User: How can a small helical binder cover a site where exposed aromatic rings sit among both acidic and basic side chains? The target is a DUF1273 domain-containing protein from Bacteroidales, possibly a single domain of it.

Target: MSNEKQKIIMETGNSLAAAFTGHRKERMLQGGGNNPRLTGEIRNAVLHEVVELYKKGYRVFYTGMACGFDMTAAEAVLQAREEYGDIMLVAAVPFRKQPLWFDAEDRLLYARLLEKADRVVMVSENYHKGCYLRRDEYMVRKADIVIAYWDLVPEGGTFYTVSKALTSGKPVINIHEMMKCRQLVRIG

Starting minibinder: MSPEEFLAQLIREYRESGDPSLKAESYDEAVSVLENAAREGVPEEERNVYLRIRELREEIEEARRRR

Modelled complex:
Amino acid sequence: MSNEKQKIIMETGNSLAAAFTGHRKERMLQGGGNNPRLTGEIRNAVLHEVVELYKKGYRVFYTGMACGFDMTAAEAVLQAREEYGDIMLVAAVPFRKQPLWFDAEDRLLYARLLEKADRVVMVSENYHKGCYLRRDEYMVRKADIVIAYWDLVPEGGTFYTVSKALTSGKPVINIHEMMKCRQLVRIG
Amino acid sequence: MSPEEFLAQLIREYRESGDPSLKAESYDEAVSVLENAAREGVPEEERNVYLRIRELREEIEEARRRR
Repeated sequence: MSNEKQKIIMETGNSLAAAFTGHRKERMLQGGGNNPRLTGEIRNAVLHEVVELYKKGYRVFYTGMACGFDMTAAEAVLQAREEYGDIMLVAAVPFRKQPLWFDAEDRLLYARLLEKADRVVMVSENYHKGCYLRRDEYMVRKADIVIAYWDLVPEGGTFYTVSKALTSGKPVINIHEMMKCRQLVRIG
Repeated sequence: MSPEEFLAQLIREYRESGDPSLKAESYDEAVSVLENAAREGVPEEERNVYLRIRELREEIEEARRRR
């Protein structure tokens, strides 16, 4: 069976789906500038959860393509797909020119991720008020589980997306807290 | 649309919306645009854009402190 037929079947809802929600770059990295060590740790934590969900029948992973957690998570999904070829990355883009004002490095990453994504879903052609929110609502609606990176402060888009997932009866895995718990055990 | 125009629109949406979810998304994106501009720097010929971006950052931080 060709890879294209598998993708079509997967996108028609035959498999369990997960959606990512997490902090933008500034809040994820706790400040401005690059932090490749922390980014790598987050990516590895996402990779672990993607593989665990794969073992439970999850195949489709939705990302919102924002700078920060969304793109880091997309990278992890693609890494898992190298080992598990029926994993699908779906990019849910709020509007066509989402990356217009990303910095140069993030624009390049964005382009590479879209090129490698199994499907791109465009919520809107042009920017409009609420397109980010509609993108979030689309992903939560499609997902059977949400994988979050949320620092537990009740502010920002991640807080509201996690809240919507929970009130919709969808379980939430919070990688931020799982990583925090591992650190506390190790310090001992 | 320039980064200044887009940022101003996001800040207007943040200020004018009564929907907490929409405000949160507009705020998150506004901060992201501001931080990207800060990292990239602003060319000399666009110095007025940089000053406007700094002013909008102050407005966002002030609004945040009032919560």

Expert: It has to cover the rings while finding partners for nearby charges. Binder helix 1 lies against target W101 and Y127, while helix 2 runs from target Y160 past R24 to D103. All structures and changes in binding discussed here are computed, not measured.

User: With the starting design as the reference, what does S21M+E29W do?

Expert: Predicted affinity decreases sharply. Binder M21 keeps serine's contacts with target L133 and Y160. Binder W29 reaches target Q98 and F102, but gives up glutamate's salt bridge to R24 and hydrogen bond to Y132. The added surface may not repay those polar losses, though the two substitutions cannot be separated.

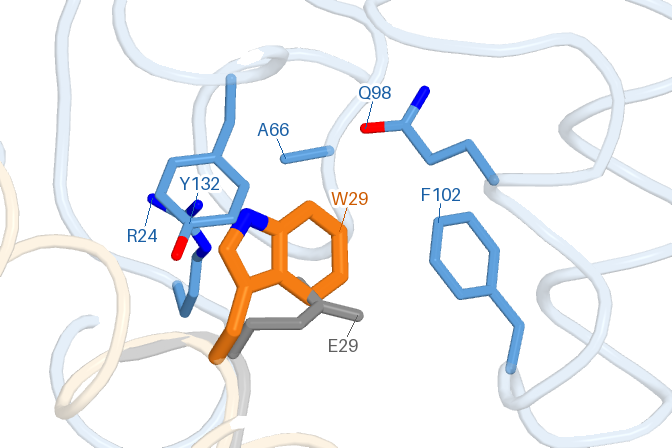
E29W near target R24, F102 and Y132, with the old side chain gray, the new one orange and target residues blue. The close-ups each come from a single predicted structure, whose polar contacts are dashed; the description keeps to bonds found in a majority of the models.

User: What about P3I+N36A?

Expert: This variant is predicted to bind better and becomes the reference. Binder I3 rests on target W101, as proline does. Binder A36 loses asparagine's hydrogen bond to the target W101 backbone but touches F102 and D103. Alanine favors helices and isoleucine offers a hydrophobic surface, so either could contribute.

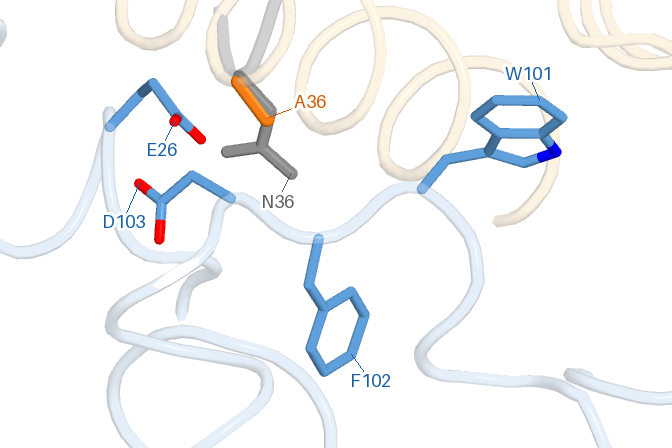
N36A beside target W101, F102 and D103.

User: How does E13Q+P20M+D28Y compare?

Expert: It is predicted to bind far worse, and has no reliable placement on the target. In the reference, binder E13 hydrogen-bonds to target Y127, binder P20 touches target Y160, and binder D28 hydrogen-bonds to the target G157 backbone. A bulky tyrosine plausibly cannot reproduce that close backbone contact.

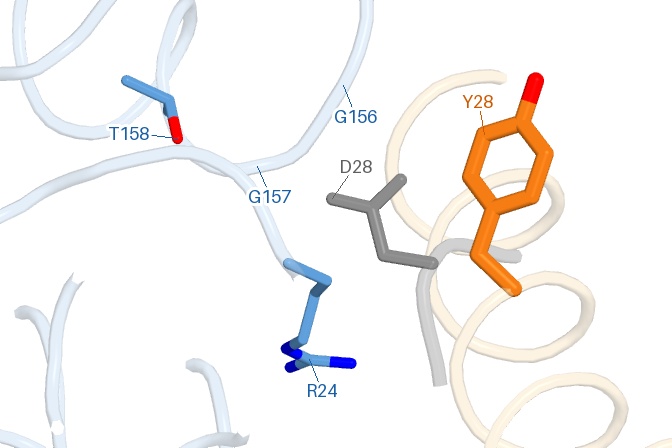
D28Y overlaid on the reference pose, near target G156 and G157.

User: And I3R+Q9M+L22F?

Expert: Predicted affinity decreases greatly, and the binding geometry is uncertain. Binder Q9 only grazes the target in the reference, whereas I3 meets target W101 and binder L22 meets target K129 and G130. Added charge at position 3 or bulk at 22 might disturb that fit.

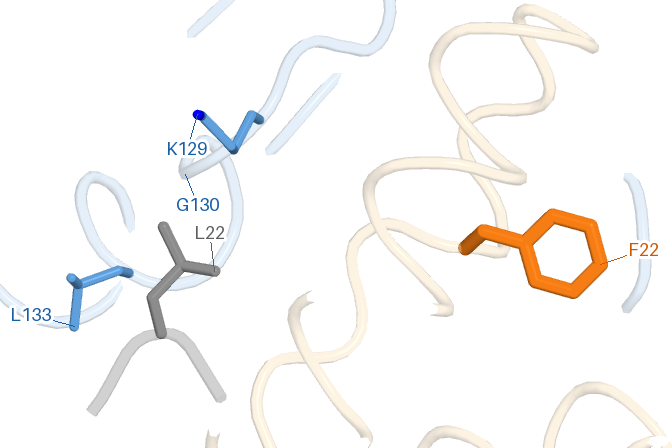
L22F superimposed on the reference pose, beside target K129 and G130.

User: What happens with R15K+E25V+E40Q?

Expert: Predicted affinity increases, making this the new reference. Binder E25 forms a salt bridge with target R24 but also sits near the negative target D136. Valine removes both interactions and lies against target Y132 and L133, which may suit a nonpolar side chain better. Binder Q40 keeps the hydrogen bond to the target A104 backbone while losing the salt bridge to R107. Binder position 15 has no steady contact either way, and binder D28 stops touching target R24. No single substitution can take the credit.

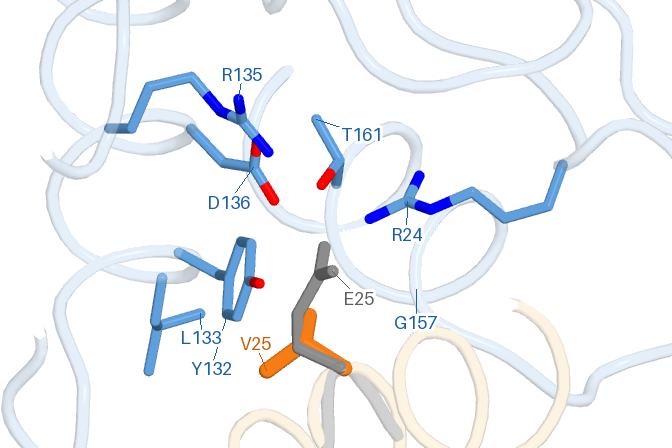
E25V among target R24, Y132, L133 and D136.

User: What does S2T+E13S do?

Expert: The variant is predicted to bind much worse, with no dependable pose. In the reference, binder S2 only brushes target W101, while binder E13 hydrogen-bonds to target Y127 and touches K129. Serine may be too short to reach them.

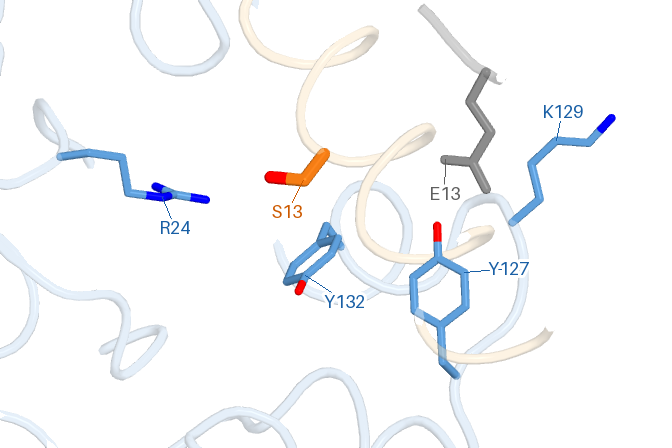
E13S placed on the reference pose, near target Y127 and K129.

User: How about E13F+S32E+R67L?

Expert: There is a large decrease in predicted affinity, and the new contacts are unresolved. Phenylalanine cannot make binder E13's hydrogen bond, and leucine cannot keep binder R67's salt bridge to target E155. S32E could also bring a like charge toward target E26.

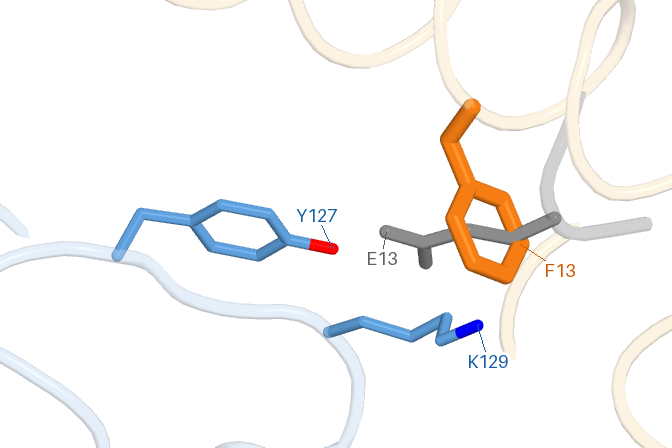
E13F overlaid on the reference pose, beside target Y127 and K129.

User: And F6I+S21D+Q40E?

Expert: This one is predicted to bind far worse. Binder I6 keeps target F95 and Y127 but loses W101. Binder D21 gains a salt bridge to target K164, and binder E40 trades its hydrogen bond to the target A104 backbone for a salt bridge to R107. Helix 1 also gains contacts with target Y127 and Y132. The lost aromatic contact may outweigh these gains, but the contacts alone do not settle it.

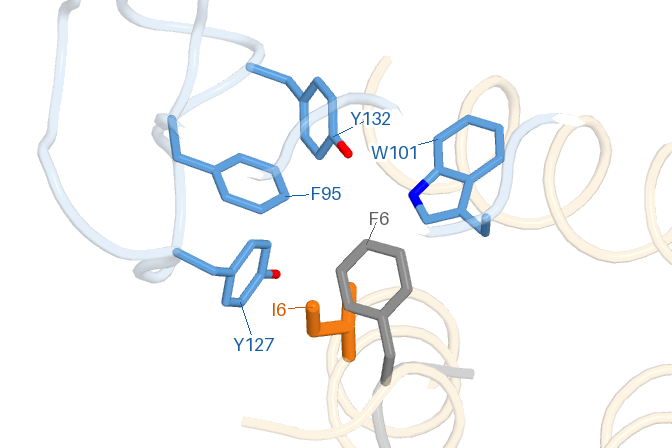
F6I among target F95, W101 and Y127.

User: What is the result of Q9E+A24G?

Expert: Predicted affinity decreases steeply, leaving no trustworthy pose. Binder Q9 is peripheral in the reference, but A24 nestles against target G156 and Y160. Glycine removes that methyl group and may loosen helix 2.

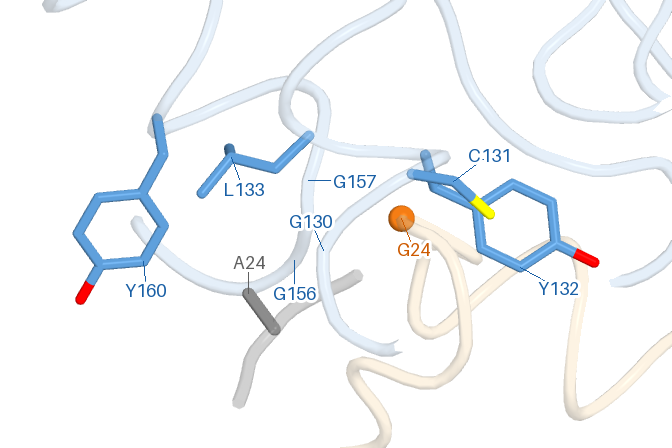
A24G superimposed on the reference pose, near target G156 and Y160.

User: How does L10P+A36L fare?

Expert: It is predicted to bind much worse, and its placement is doubtful. In the reference, binder L10 touches target Y127 and binder A36 touches target F102. Proline probably distorts helix 1, while leucine may crowd the space that alanine fits.

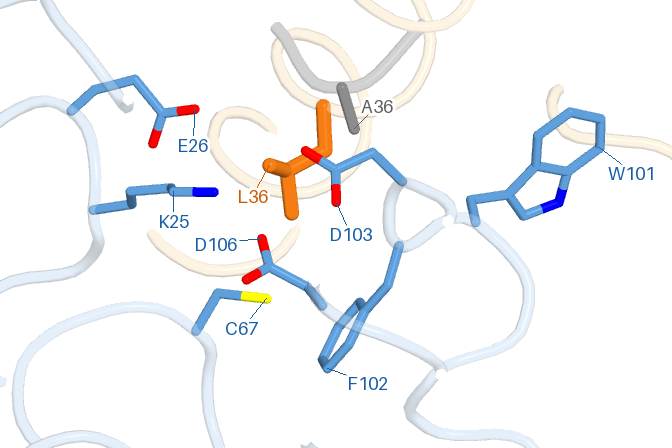
A36L near target W101, F102 and D103.

User: What about F6I+Q9E+P20G?

Expert: Predicted affinity decreases greatly, with no clear binding arrangement. The variant removes binder F6's ring from target F95, W101 and Y127, and binder P20's ring from target Y160. Both F6I and Q9E recur in unfavorable variants, but neither appears alone.

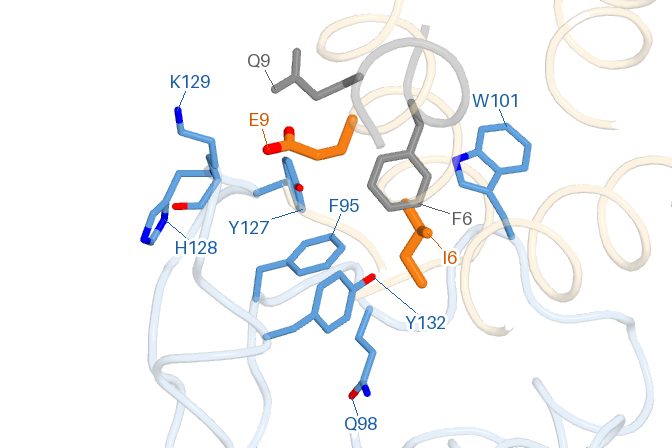
F6I+Q9E placed on the reference pose, near target F95, W101 and Y127.

User: And D19I+A24Y+Q40W?

Expert: The variant is predicted to bind far worse and cannot be placed reliably. Binder D19 hardly reaches target L133 in the reference. Tyrosine may overfill binder A24's space beside target G156 and Y160, and tryptophan may disrupt binder Q40's hydrogen bond to the target backbone.

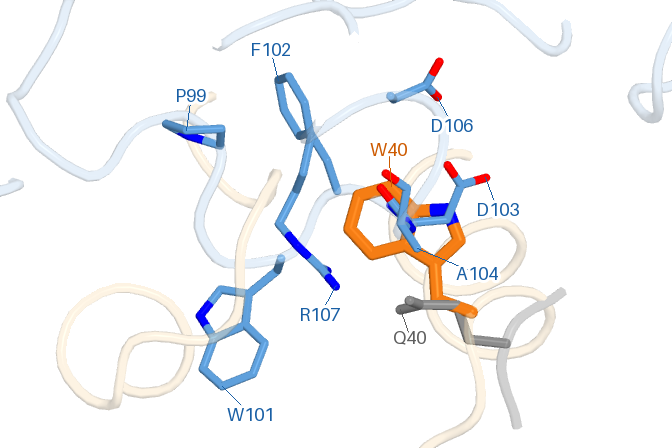
Q40W overlaid on the reference pose, beside target D103, A104 and R107.

User: What does L10F+R39D do?

Expert: Predicted affinity decreases sharply, and the pose is uncertain. Binder R39 sits near the positive target K25 but forms salt bridges with target E26 and D103, so reversing its charge probably turns those attractions into repulsion. L10F also adds bulk where leucine meets target Y127.

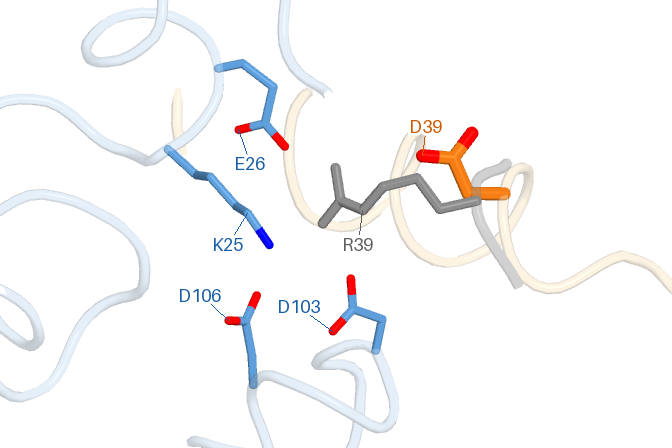
R39D superimposed on the reference pose, among target K25, E26 and D103.

User: How does E13N+S21I+D28L compare?

Expert: It is predicted to bind much worse, without a credible pose. Leucine cannot accept binder D28's hydrogen bond from target G157, and asparagine may fall short of target Y127. Isoleucine enlarges binder position 21 beside target L133 and Y160.

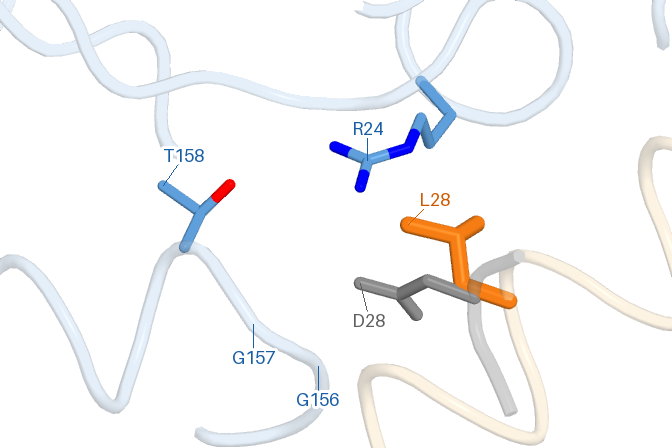
D28L placed on the reference pose, near target G156, G157 and T158.

User: What happens with S21K+E29F?

Expert: A large decrease in predicted affinity follows, with the new contacts unclear. Like E29W, E29F removes the charge that pairs with target R24. Both variants also alter binder S21, so either position could be responsible.

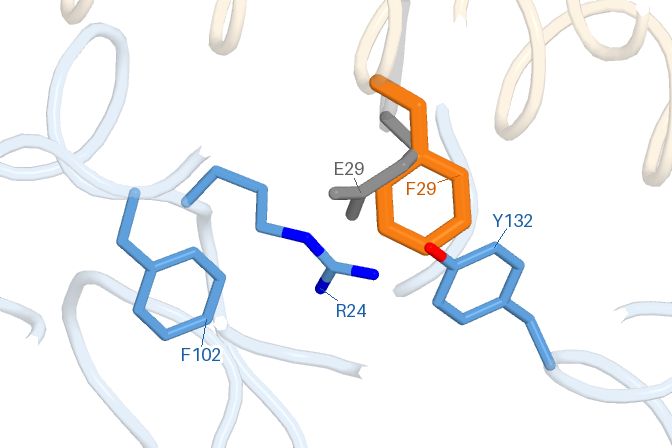
E29F overlaid on the reference pose, beside target R24, F102 and Y132.

User: And L10I+E13Y+E29I?

Expert: This variant is predicted to bind far worse and has no convincing placement. It reshapes binder positions 10 and 13, which meet target Y127 in the reference, and removes the partner of target R24. Losing both glutamates is a plausible cause.

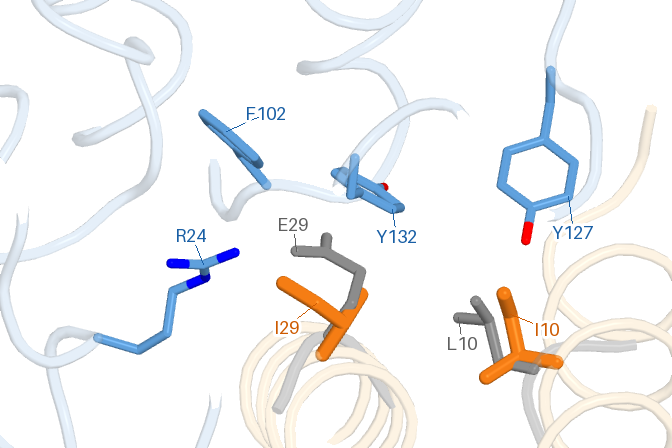
E29I+L10I superimposed on the reference pose, near target R24, Y127 and Y132.

User: Which design comes out best overall?

Expert: The one carrying P3I+R15K+E25V+N36A+E40Q. It is predicted to bind far better than the start, and its interface is modelled with confidence.

Final sequence: MSIEEFLAQLIREYKESGDPSLKAVSYDEAVSVLEAAARQGVPEEERNVYLRIRELREEIEEARRRR

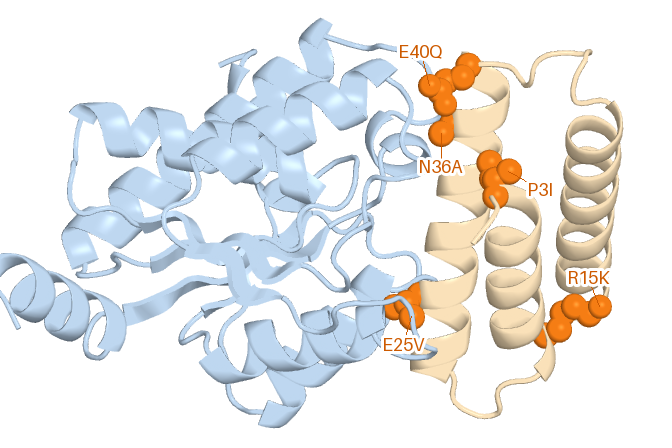
The final complex, with the target pale blue, the binder pale orange and side chains that differ from the start as orange spheres.

User: What does this target want from a binder?

Expert: The predictions favor hydrophobic cover on its aromatic residues: binder I3, F6, L10 and V33 over the patch formed by target F95, W101 and Y127, and binder V25 against target Y132 and L133. Compact side chains appear to suit binder positions 20, 21 and 24 beside target Y160, and position 36 beside target F102.

They also favor well-matched polar groups. Binder E13, D28 and Q40 hydrogen-bond to target Y127, the G157 backbone and the A104 backbone, respectively. Salt bridges join binder E29 to target R24, binder R39 to target E26 and D103, and binder R64 and R67 to target E155.

Because every variant combines substitutions, these preferences remain inferences. The predictions argue against replacing the acids at binder positions 13, 28 and 29, reversing the charge at 39, enlarging 24 or 36, and introducing proline or glycine within the helices.